# Substitutions at the interface between a nanobody and an EVE domain protein

Target, an EVE domain-containing protein from unclassified Candidatus Bathyarchaeota: MKEGEFSPMGYILRISRDEWVKQVFDLKKYYVGVRRRWEPGLTIFFARKAEKGDSFLGFGLIENVQGLEELSEEERSECEKWGWKHALNFKNVLKFEPPLPIKETLIKEVGLRGSRLHGYRLTSEQVRSILSKAEKMCNFV

Starting binder, a 113-residue nanobody (VHH): EVQLVESGGGVVQPGGSLRLSCVASRITDDVRFKAWYRQTPGNQRDWLATIFQDFLENYADSVKGRFTVSRDNAKNTVYLQMNSLRPEDTALYYCRDNFSPYWGQGTLVTVSS

In silico complex, binder last:
């Protein structure tokens, strides 16, 4: 077993506004304020409160990461307003239809909820649980 | 336990092409999520490309446009098509199940004149 290769496979990032849901799934971009070792290849699961409770909306793989100085003036201004430090760009994102309730996955055993899951580091086993449940319970759109 | 076997490496001239194969030796899981990495001596493995099901392919900037990942479910095989090879692509290449701790032996690609 190789150490380091099992460090975070990805993260949970929350979405709190309808316009930011569209930004992720239509424009394939997420602005983030929490500090992590953001790098290409990581899996990001997007979470939000939905009809059946707190749920994963879908996921994407990070394609590249931009710091504030790499953003347009308009993007940087918006990031400063919200305290964001990086833009995560995804080539493709996959939406879960319907959203996957977090309680159906191993994440429920973490004991965190709501904003406490923002930036949560996922293990390989947790990522597998989310994707396996999504595959059984959701369509990927 | 899943054993992944990489093959297709060899010696090729700059500008050439190779196709690497990654075959899972055992029936595994219900999620098809594989990635390719490469490694030069003394360095960490570098991520190159990822494929999830039929939906999502993602590439490192250093190989985007030159490398293509694909899958043949009937053969339980993932491929890495490498075009426009450069001396800097010389490395030991690995495939990995993204949910598994296992690394194979790798397949050596040497790009030299």
């Amino acid at each position: 077993m190789k150490e380091g290769e099992f460090s975070p496979m990805g993260y949970i990032l929350r979405i709190s506004r309808d316009e930011w849901v569209k930004q992720v799934f239509d424009l394939k971009k997420y602005y983030v304020g929490v500090r992590r070792r953001w790098e290409p290849g990581l899996t990001i699961f997007f979470a939000r409160k939905a009809e059946k409770g707190d749920s994963f909306l879908g996921f994407g793989l990070i394609e590249n990461v931009q710091g504030l100085e790499e953003l347009s003036e308009e993007e940087r201004s918006e990031c400063e307003k919200w305290g964001w430090k990086h833009a995560l760009n995804f080539k493709n994102v996959l939406k879960f239809e319907p959203p996957l309730p977090i309680k159906e996955t191993l994440i429920k055993e973490v004991g965190l909820r709501g904003s406490r899951l923002h930036g949560y580091r996922l293990t390989s086993e947790q990522v597998r649980s989310i994707l396996s449940k999504a595959e059984k319970m959701c369509n990927f759109v | 336990e899943v054993q992944l076997v990489e093959s297709g490496g060899g010696v090729v001239q700059p500008g050439g092409s190779l196709r690497l194969s990654c075959v899972a030796s055992r029936i595994t899981d219900d999620v098809r999520f594989k990635a390719w990495y490469r490694q030069t001596p003394g360095n960490q493995r570098d991520w190159l490309a990822t494929i999830f099901q039929d939906f999502l392919e993602n590439y490192a900037d250093s190989v985007k446009g030159r490398f293509t990942v694909s899958r043949d479910n009937a053969k339980n095989t993932v491929y890495l098509q490498m075009n426009s090879l450069r001396p800097e692509d010389t490395a030991l290449y690995y495939c990995r199940d993204n949910f598994s701790p296992y690394w194979g032996q790798g397949t050596l690609v040497t790009v030299s004149s």

The site on the target combined strand residues (Met9, Phe59, Leu61, Leu94, Phe140) with a helical face (Val127, Arg128, Leu131, Ser132, Glu135) and neighboring loops. The nanobody met it with all three CDR loops and part of its framework. Numbering runs sequentially along each chain, with no antibody scheme.

Every structure and outcome here reflects a computational prediction, and none was measured in a lab. Each step modified the best design so far, called the reference, and was compared with it.

## CDR2 and the base of CDR3

Step 1 set Phe55Ile in CDR2 against the starting design, and the predicted advantage went to the variant by a large margin. Phenylalanine had packed against target Leu94 and Phe140, and isoleucine kept both partners. The pose shifted, costing binder Phe33 its contact with Leu61, Leu56 its contact with Asn92, and Asn58 its hydrogen bond to the Ile62 backbone. A compact hydrophobe may have let the loop settle better, though the contacts alone did not explain the gain. This variant became the reference.

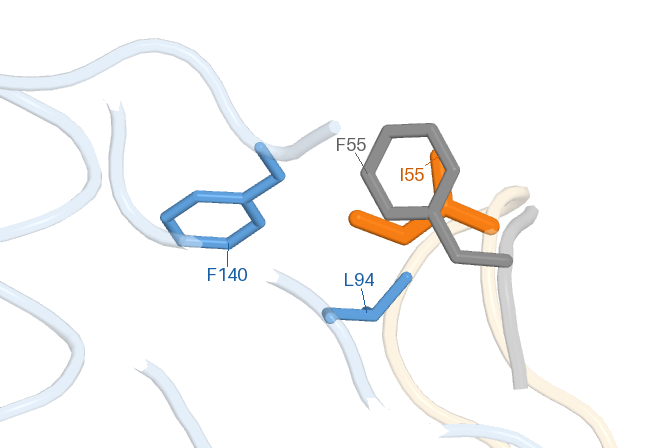
Phe55Ile beside target Leu94 and Phe140, with the old side chain in gray, the new one in orange and target residues in blue. Only one of the repeated predictions is pictured each time, with dashes for its possible hydrogen bonds; the text counts only contacts that most of the models share.

In step 2, Asp97Phe in CDR3 was predicted to make a much poorer binder than the reference. The aspartate had no steady contact with the target, yet the variant could not be placed with confidence. Swapping a small charged residue for a large ring may have disturbed the loop's own shape. Asp97 stayed.

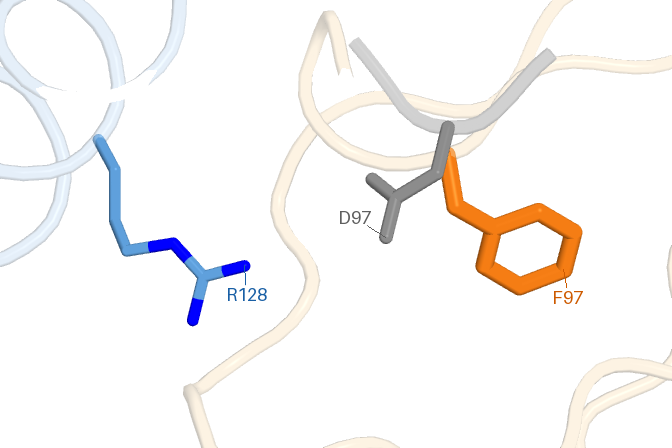
Asp97Phe near target Arg128, with the variant laid onto the earlier design's pose.

## Binder residues facing the helix

Step 3, Phe33Ile in CDR1, strongly disfavored binding in the prediction. The ring had rested on target Val127 and Leu131, and with isoleucine no reliable pose emerged. A shorter, branched side chain probably could not cover that surface as a flat ring did, so phenylalanine was retained.

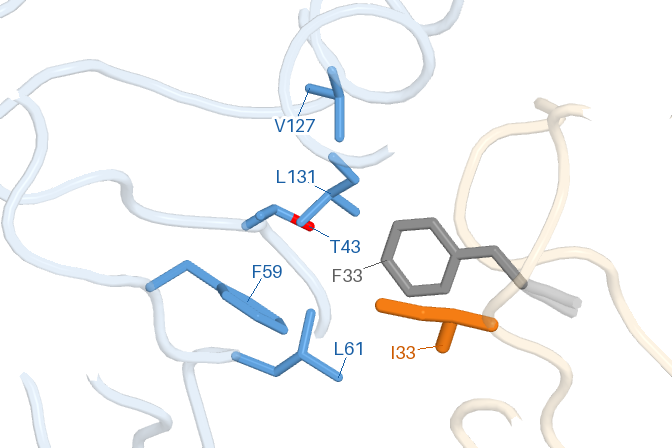
Phe33Ile with target Thr43, Phe59, Leu61, Val127 and Leu131.

For Phe52Tyr in CDR2, step 4, the computed call was greatly improved binding. Tyrosine preserved the ring's packing on target Phe59, Leu131 and Phe140 and added a hydrogen bond to Glu135. Elsewhere, binder Arg32 picked up a hydrogen bond to Ser132 and packing on Glu135, while Asn58 traded its Leu61 packing for a hydrogen bond to Asn92. Tyrosine plausibly suited this border between nonpolar and charged surface, since its ring could serve one side and its hydroxyl the other. It joined Ile55 in the reference.

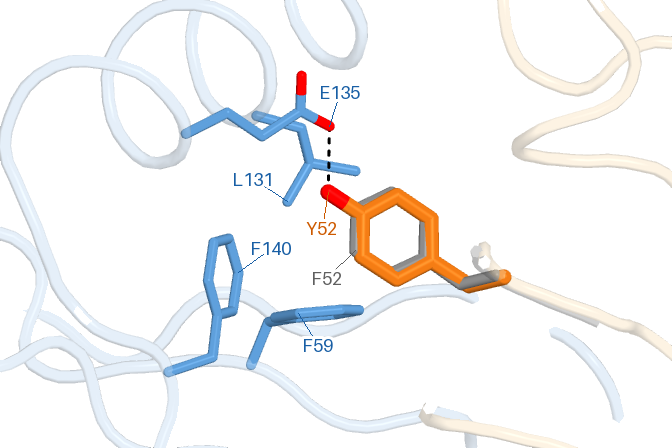
Phe52Tyr among target Phe59, Leu131, Glu135 and Phe140.

Step 5 compared Thr50Leu in CDR2, plus Phe99Tyr and Tyr102Gln in CDR3, with the reference, which held a large predicted advantage. Leu50 kept threonine's contact with target Leu61 and also reached Asn92. Tyr99 still packed on Val127, Arg128 and Leu131, but its backbone hydrogen bond moved from Arg128 to Ser124. Gln102 lost tyrosine's contact with Lys2. The pose shifted, and binder Arg32 lost its Ser132 hydrogen bond and Glu135 packing. No single substitution could be blamed, and all three were dropped.

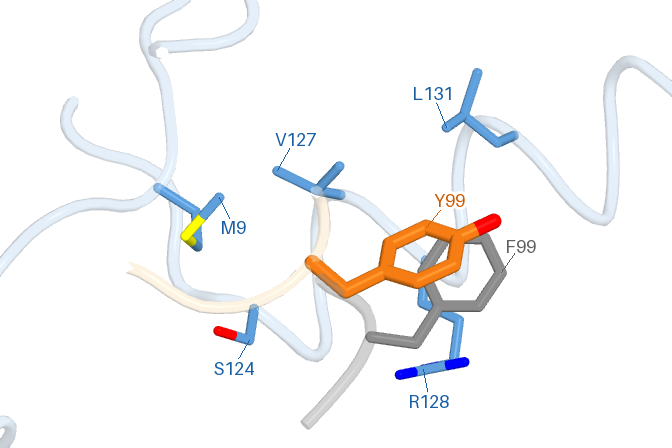
Phe99Tyr with target Met9, Ser124, Val127, Arg128 and Leu131.

## CDR2 over the strands

Step 6 combined Arg32Thr in CDR1 with Ile55Leu and Leu56Met in CDR2, and was predicted to leave a far poorer binder. Arg32 had made a hydrogen bond to target Ser132 and a salt bridge to Glu135. Ile55 had covered Leu94 and Phe140, and Leu56 had covered Phe59, Leu61 and Leu94. The variant had no dependable pose. Threonine lacks arginine's reach and charge, but the two reshaped hydrophobes could also have been responsible. None was kept.

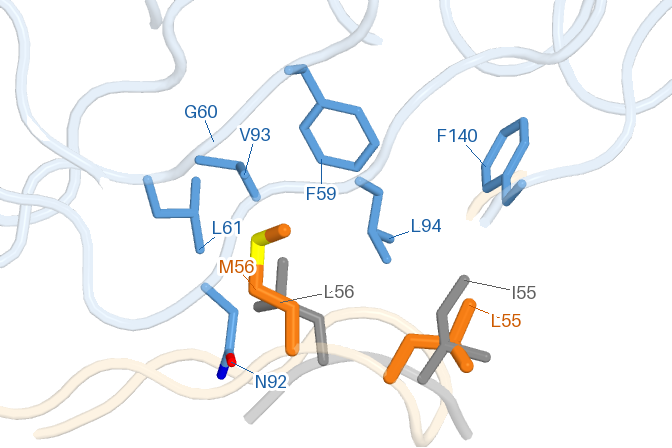
Ile55Leu and Leu56Met near target Phe59, Leu61, Asn92, Leu94 and Phe140.

In step 7, Thr50Lys, Gln53Asn and Ile55Ser, all in CDR2, together strongly disfavored modelled binding. The binding arrangement became uncertain, so there were no new contacts to read. Lysine brought a charge to the position touching target Leu61, asparagine shortened the side chain that had hydrogen bonded to Glu135, and serine removed the hydrophobe against Leu94 and Phe140. Any of these could have contributed, and the reference stood.

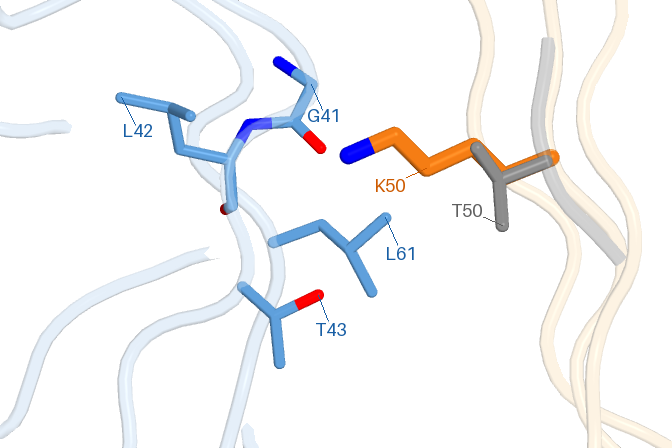
Thr50Lys near target Gly41, Leu42, Thr43 and Leu61, with the variant laid onto the earlier design's pose.

Step 8 was Leu56Tyr alone, and predicted binding was greatly weakened. Leucine had touched target Phe59, Leu61 and Leu94, whereas tyrosine found no steady partner. The pose moved, and binder Asn58 lost its hydrogen bond to Asn92. The larger ring with its polar tip likely did not fit this nonpolar patch, and Leu56 remained.

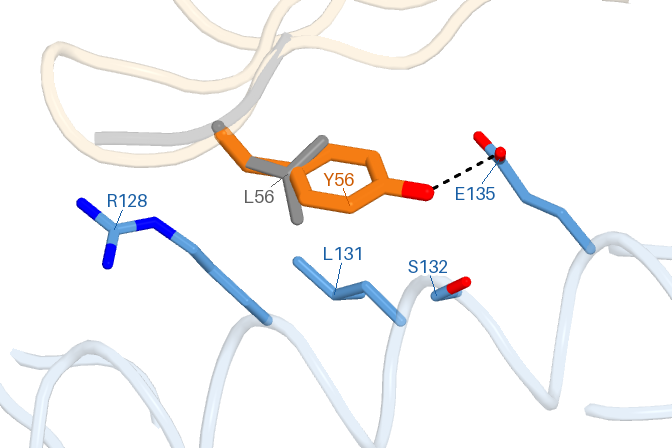
Leu56Tyr with target Arg128, Leu131, Ser132 and Glu135, with the old binder laid onto the new pose.

## CDR3 and the target's N-terminal region

Step 9 put Phe99Gly up against the reference, and the prediction favored the reference by a wide margin. Phe99 had lain against target Val127, Arg128 and Leu131, with a backbone hydrogen bond to Arg128. The glycine variant gave no trustworthy pose. Removing the ring probably both stripped away that packing and made CDR3 more flexible. Phe99 stayed.

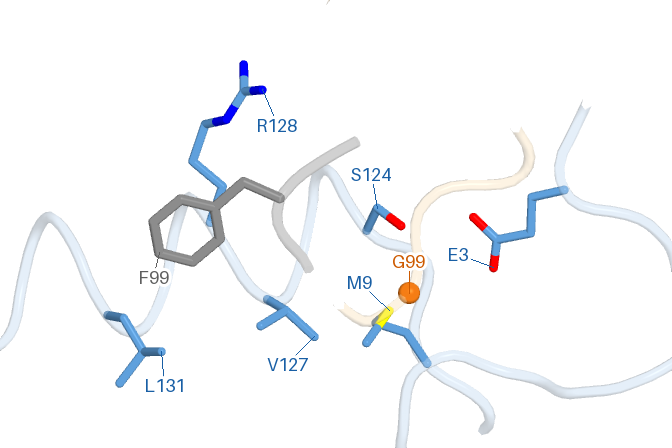
Phe99Gly near target Met9, Ser124, Val127, Arg128 and Leu131, with the variant laid onto the earlier design's pose.

Step 10 brought together Gln53Arg in CDR2 with Asn98Gln and Pro101Asp in CDR3, and was predicted to give a better binder. Arg53 packed against target Glu135 in place of glutamine's hydrogen bond. Gln98 kept the contact with Met9. Pro101 had only grazed Lys2, Glu3 and Ser124, while Asp101 packed on Met9. Binder framework residue Asp61 also gained a hydrogen bond to Asn64. A positive charge near Glu135 and fuller coverage of Met9 were both plausible reasons, but the credit belonged to the set, and all three were carried forward.

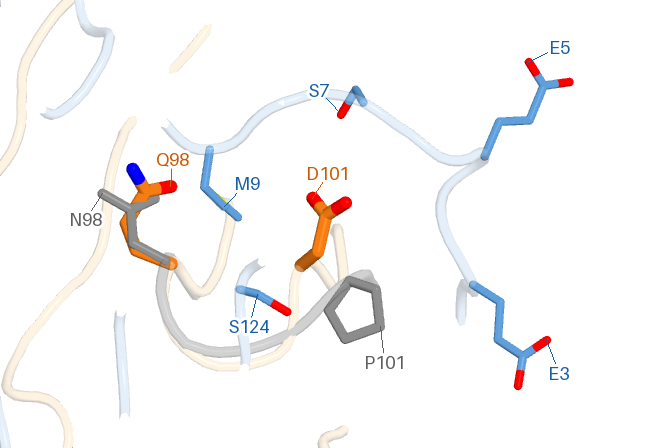
Asn98Gln and Pro101Asp near target Glu3, Glu5, Ser7, Met9 and Ser124.

In step 11, Thr50Ile, Ser100Thr and Tyr102Met jointly disfavored predicted binding. Ile50 touched target Leu61 as threonine had. Thr100 brushed Arg128 as well as Ser124, and Met102 gave up the Lys2 contact. Binder Phe33 and Asn58 gained contacts with Leu61, but the hydrogen bonds from binder Arg32, Asn58 and Asp61 to target Ser132, Asn92 and Asn64, respectively, disappeared. As in step 5, a bigger hydrophobe at 50 came with the loss of Tyr102, so their effects could not be separated. The set was discarded.

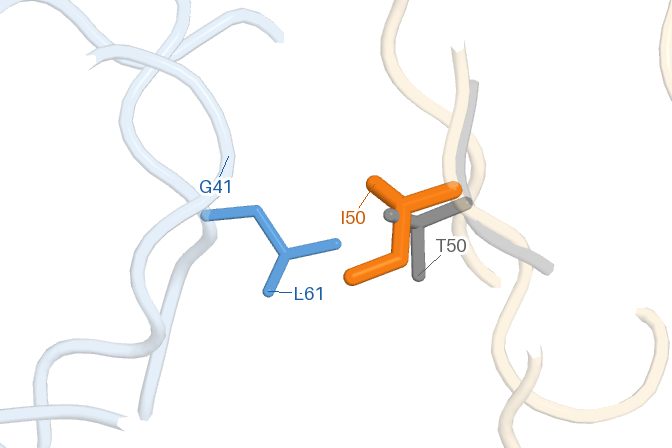
Thr50Ile beside target Gly41 and Leu61.

## CDR1 and the edges of the site

For Thr28Tyr in CDR1, step 12, the computed binding call was essentially unchanged. Neither side chain made steady contact with the target, so the added ring apparently had nothing to engage. Thr28 was kept.

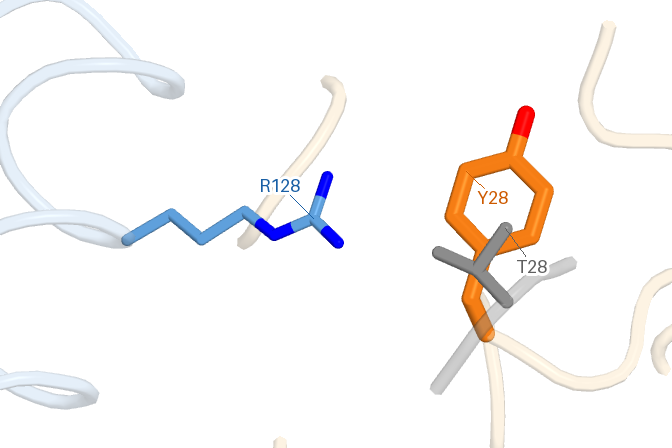
Thr28Tyr with target Arg128.

Step 13, Asp29Ser in CDR1 versus the reference, was roughly a tie in the prediction. Serine gave up aspartate's salt bridge to target Arg128 and found no replacement, and binder Arg32 lost its hydrogen bond to Ser132. Those interactions may have been worth little, as often happens when water competes for exposed polar groups. The reference kept Asp29.

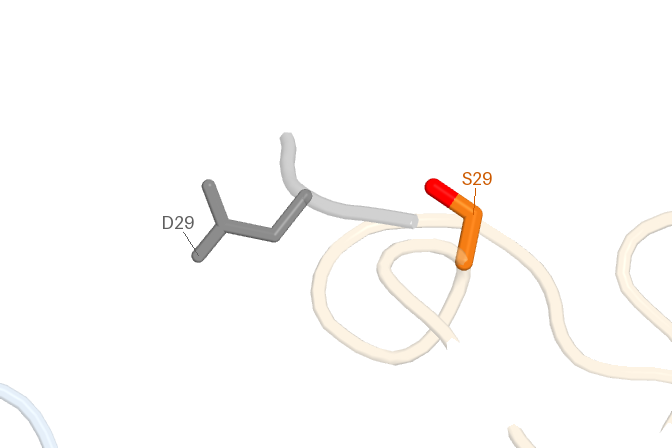
Asp29Ser, with the old binder laid onto the new pose and no target residue close enough to draw.

In step 14, Asn58Phe in CDR2 was predicted to produce a much poorer binder. The hydrogen bond to target Asn92 gave way to ring packing on Leu61, and binder Leu56 lost its own contact with Leu61. Binder Arg32 also came close to the like-charged Arg128. The ring seemed to compete for surface that was already covered while sacrificing a polar contact. Asn58 stayed.

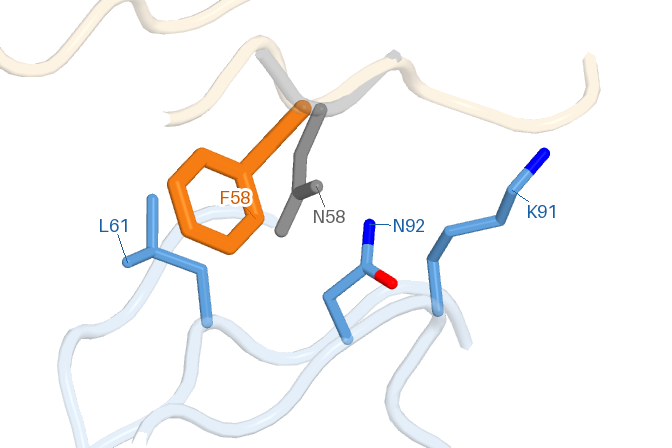
Asn58Phe near target Leu61, Lys91 and Asn92.

Step 15, Phe33Leu, disfavored binding in the model, though less severely than isoleucine had in step 3. Leucine only skimmed target Val127 and Leu131, where the ring had packed. Binder Phe99 lost Val127 and Asn58 lost its bond to Asn92, while Trp103 gained a contact with Glu3. With both aliphatic replacements faring worse, hydrophobicity alone seemed insufficient here, and Phe33 was retained.

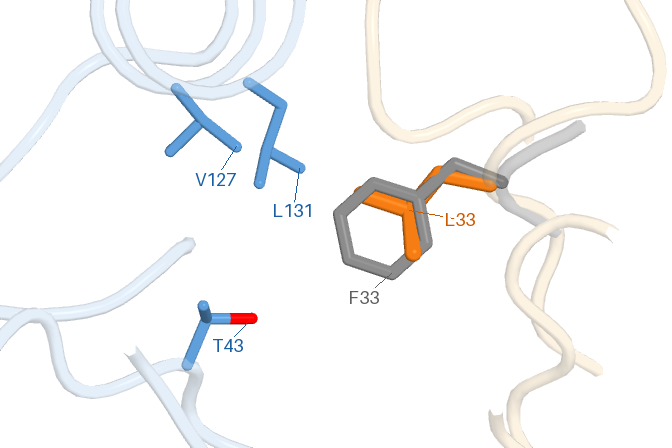
Phe33Leu with target Thr43, Val127 and Leu131.

For Arg96Asn in CDR3, step 16, predicted binding was about the same as the reference's. Arginine had packed on target Met9, which the shorter asparagine hardly reached. Binder Gln98 and Asp101 also lay against Met9, perhaps making this contact redundant. The substitution was not adopted.

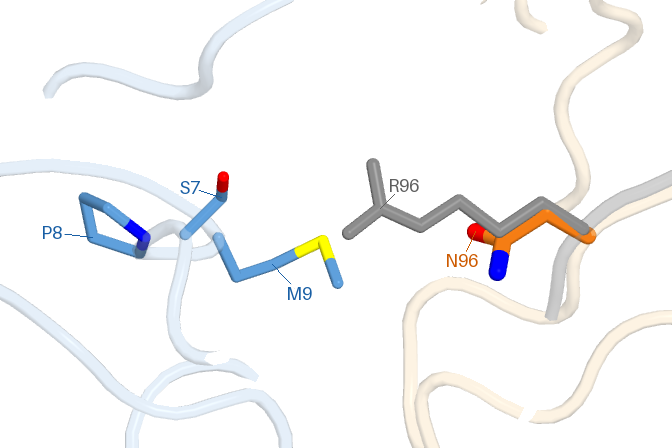
Arg96Asn beside target Ser7, Pro8 and Met9.

Step 17 matched Phe33Tyr against the reference, and the predicted result was close to a draw. Tyrosine kept the packing on target Val127 and Leu131 and added a hydrogen bond to Thr43, while binder Arg32 drew near the like-charged Arg128. The new bond brought no net benefit, but the result supported the idea that an aromatic ring was what mattered at 33. The reference was unchanged.

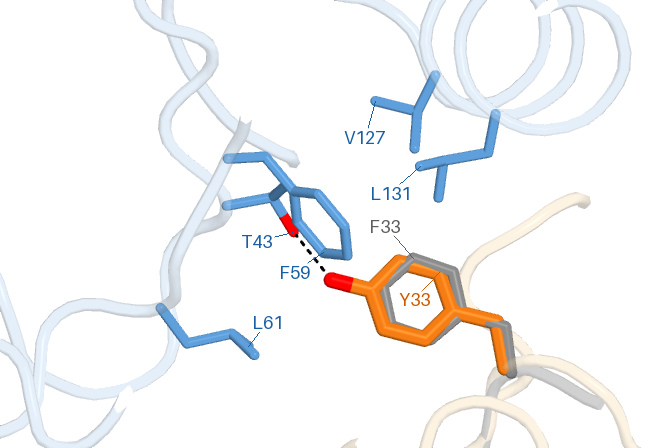
Phe33Tyr with target Thr43, Phe59, Leu61, Val127 and Leu131.

## The whole interface

The best design overall came from step 10 and carried Phe52Tyr, Gln53Arg, Phe55Ile, Asn98Gln and Pro101Asp. It was predicted to bind far better than the start, with a confidently modelled interface.

Final sequence: EVQLVESGGGVVQPGGSLRLSCVASRITDDVRFKAWYRQTPGNQRDWLATIYRDILENYADSVKGRFTVSRDNAKNTVYLQMNSLRPEDTALYYCRDQFSDYWGQGTLVTVSS

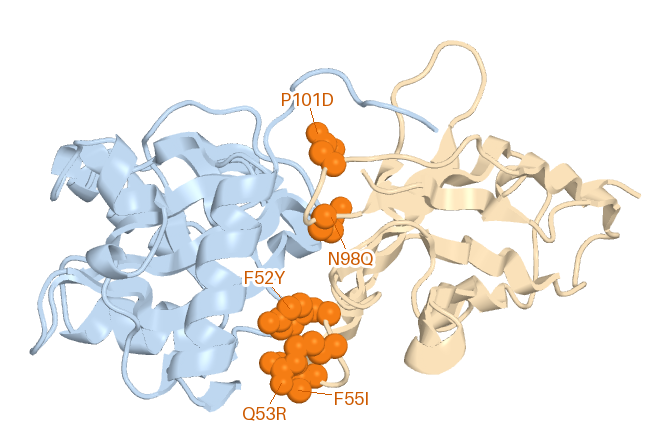
The final complex, with the target in pale blue, the binder in pale orange and the side chains that differ from the start as orange spheres.

The predictions favored aromatic rings against the target's helix: phenylalanine or tyrosine at binder position 33 and phenylalanine at 99, both on Val127 and Leu131. At 52 they favored tyrosine, which joined hydrophobic packing to a hydrogen bond with Glu135. Over target Phe59, Leu61, Leu94 and Phe140, they preferred medium-sized aliphatic side chains, Ile55 and Leu56.

Around that core, they favored a small polar Asn58 facing target Asn92. Arg53, Gln98 and Asp101 were supported only as a group, and Arg32, Thr50 and Tyr102 were never changed alone, so their individual importance remained uncertain. Binder positions 28, 29 and 96 tolerated the substitutions tried.

The predictions argued against removing the ring at 33 or 99, and against introducing one at 56, 58 or 97.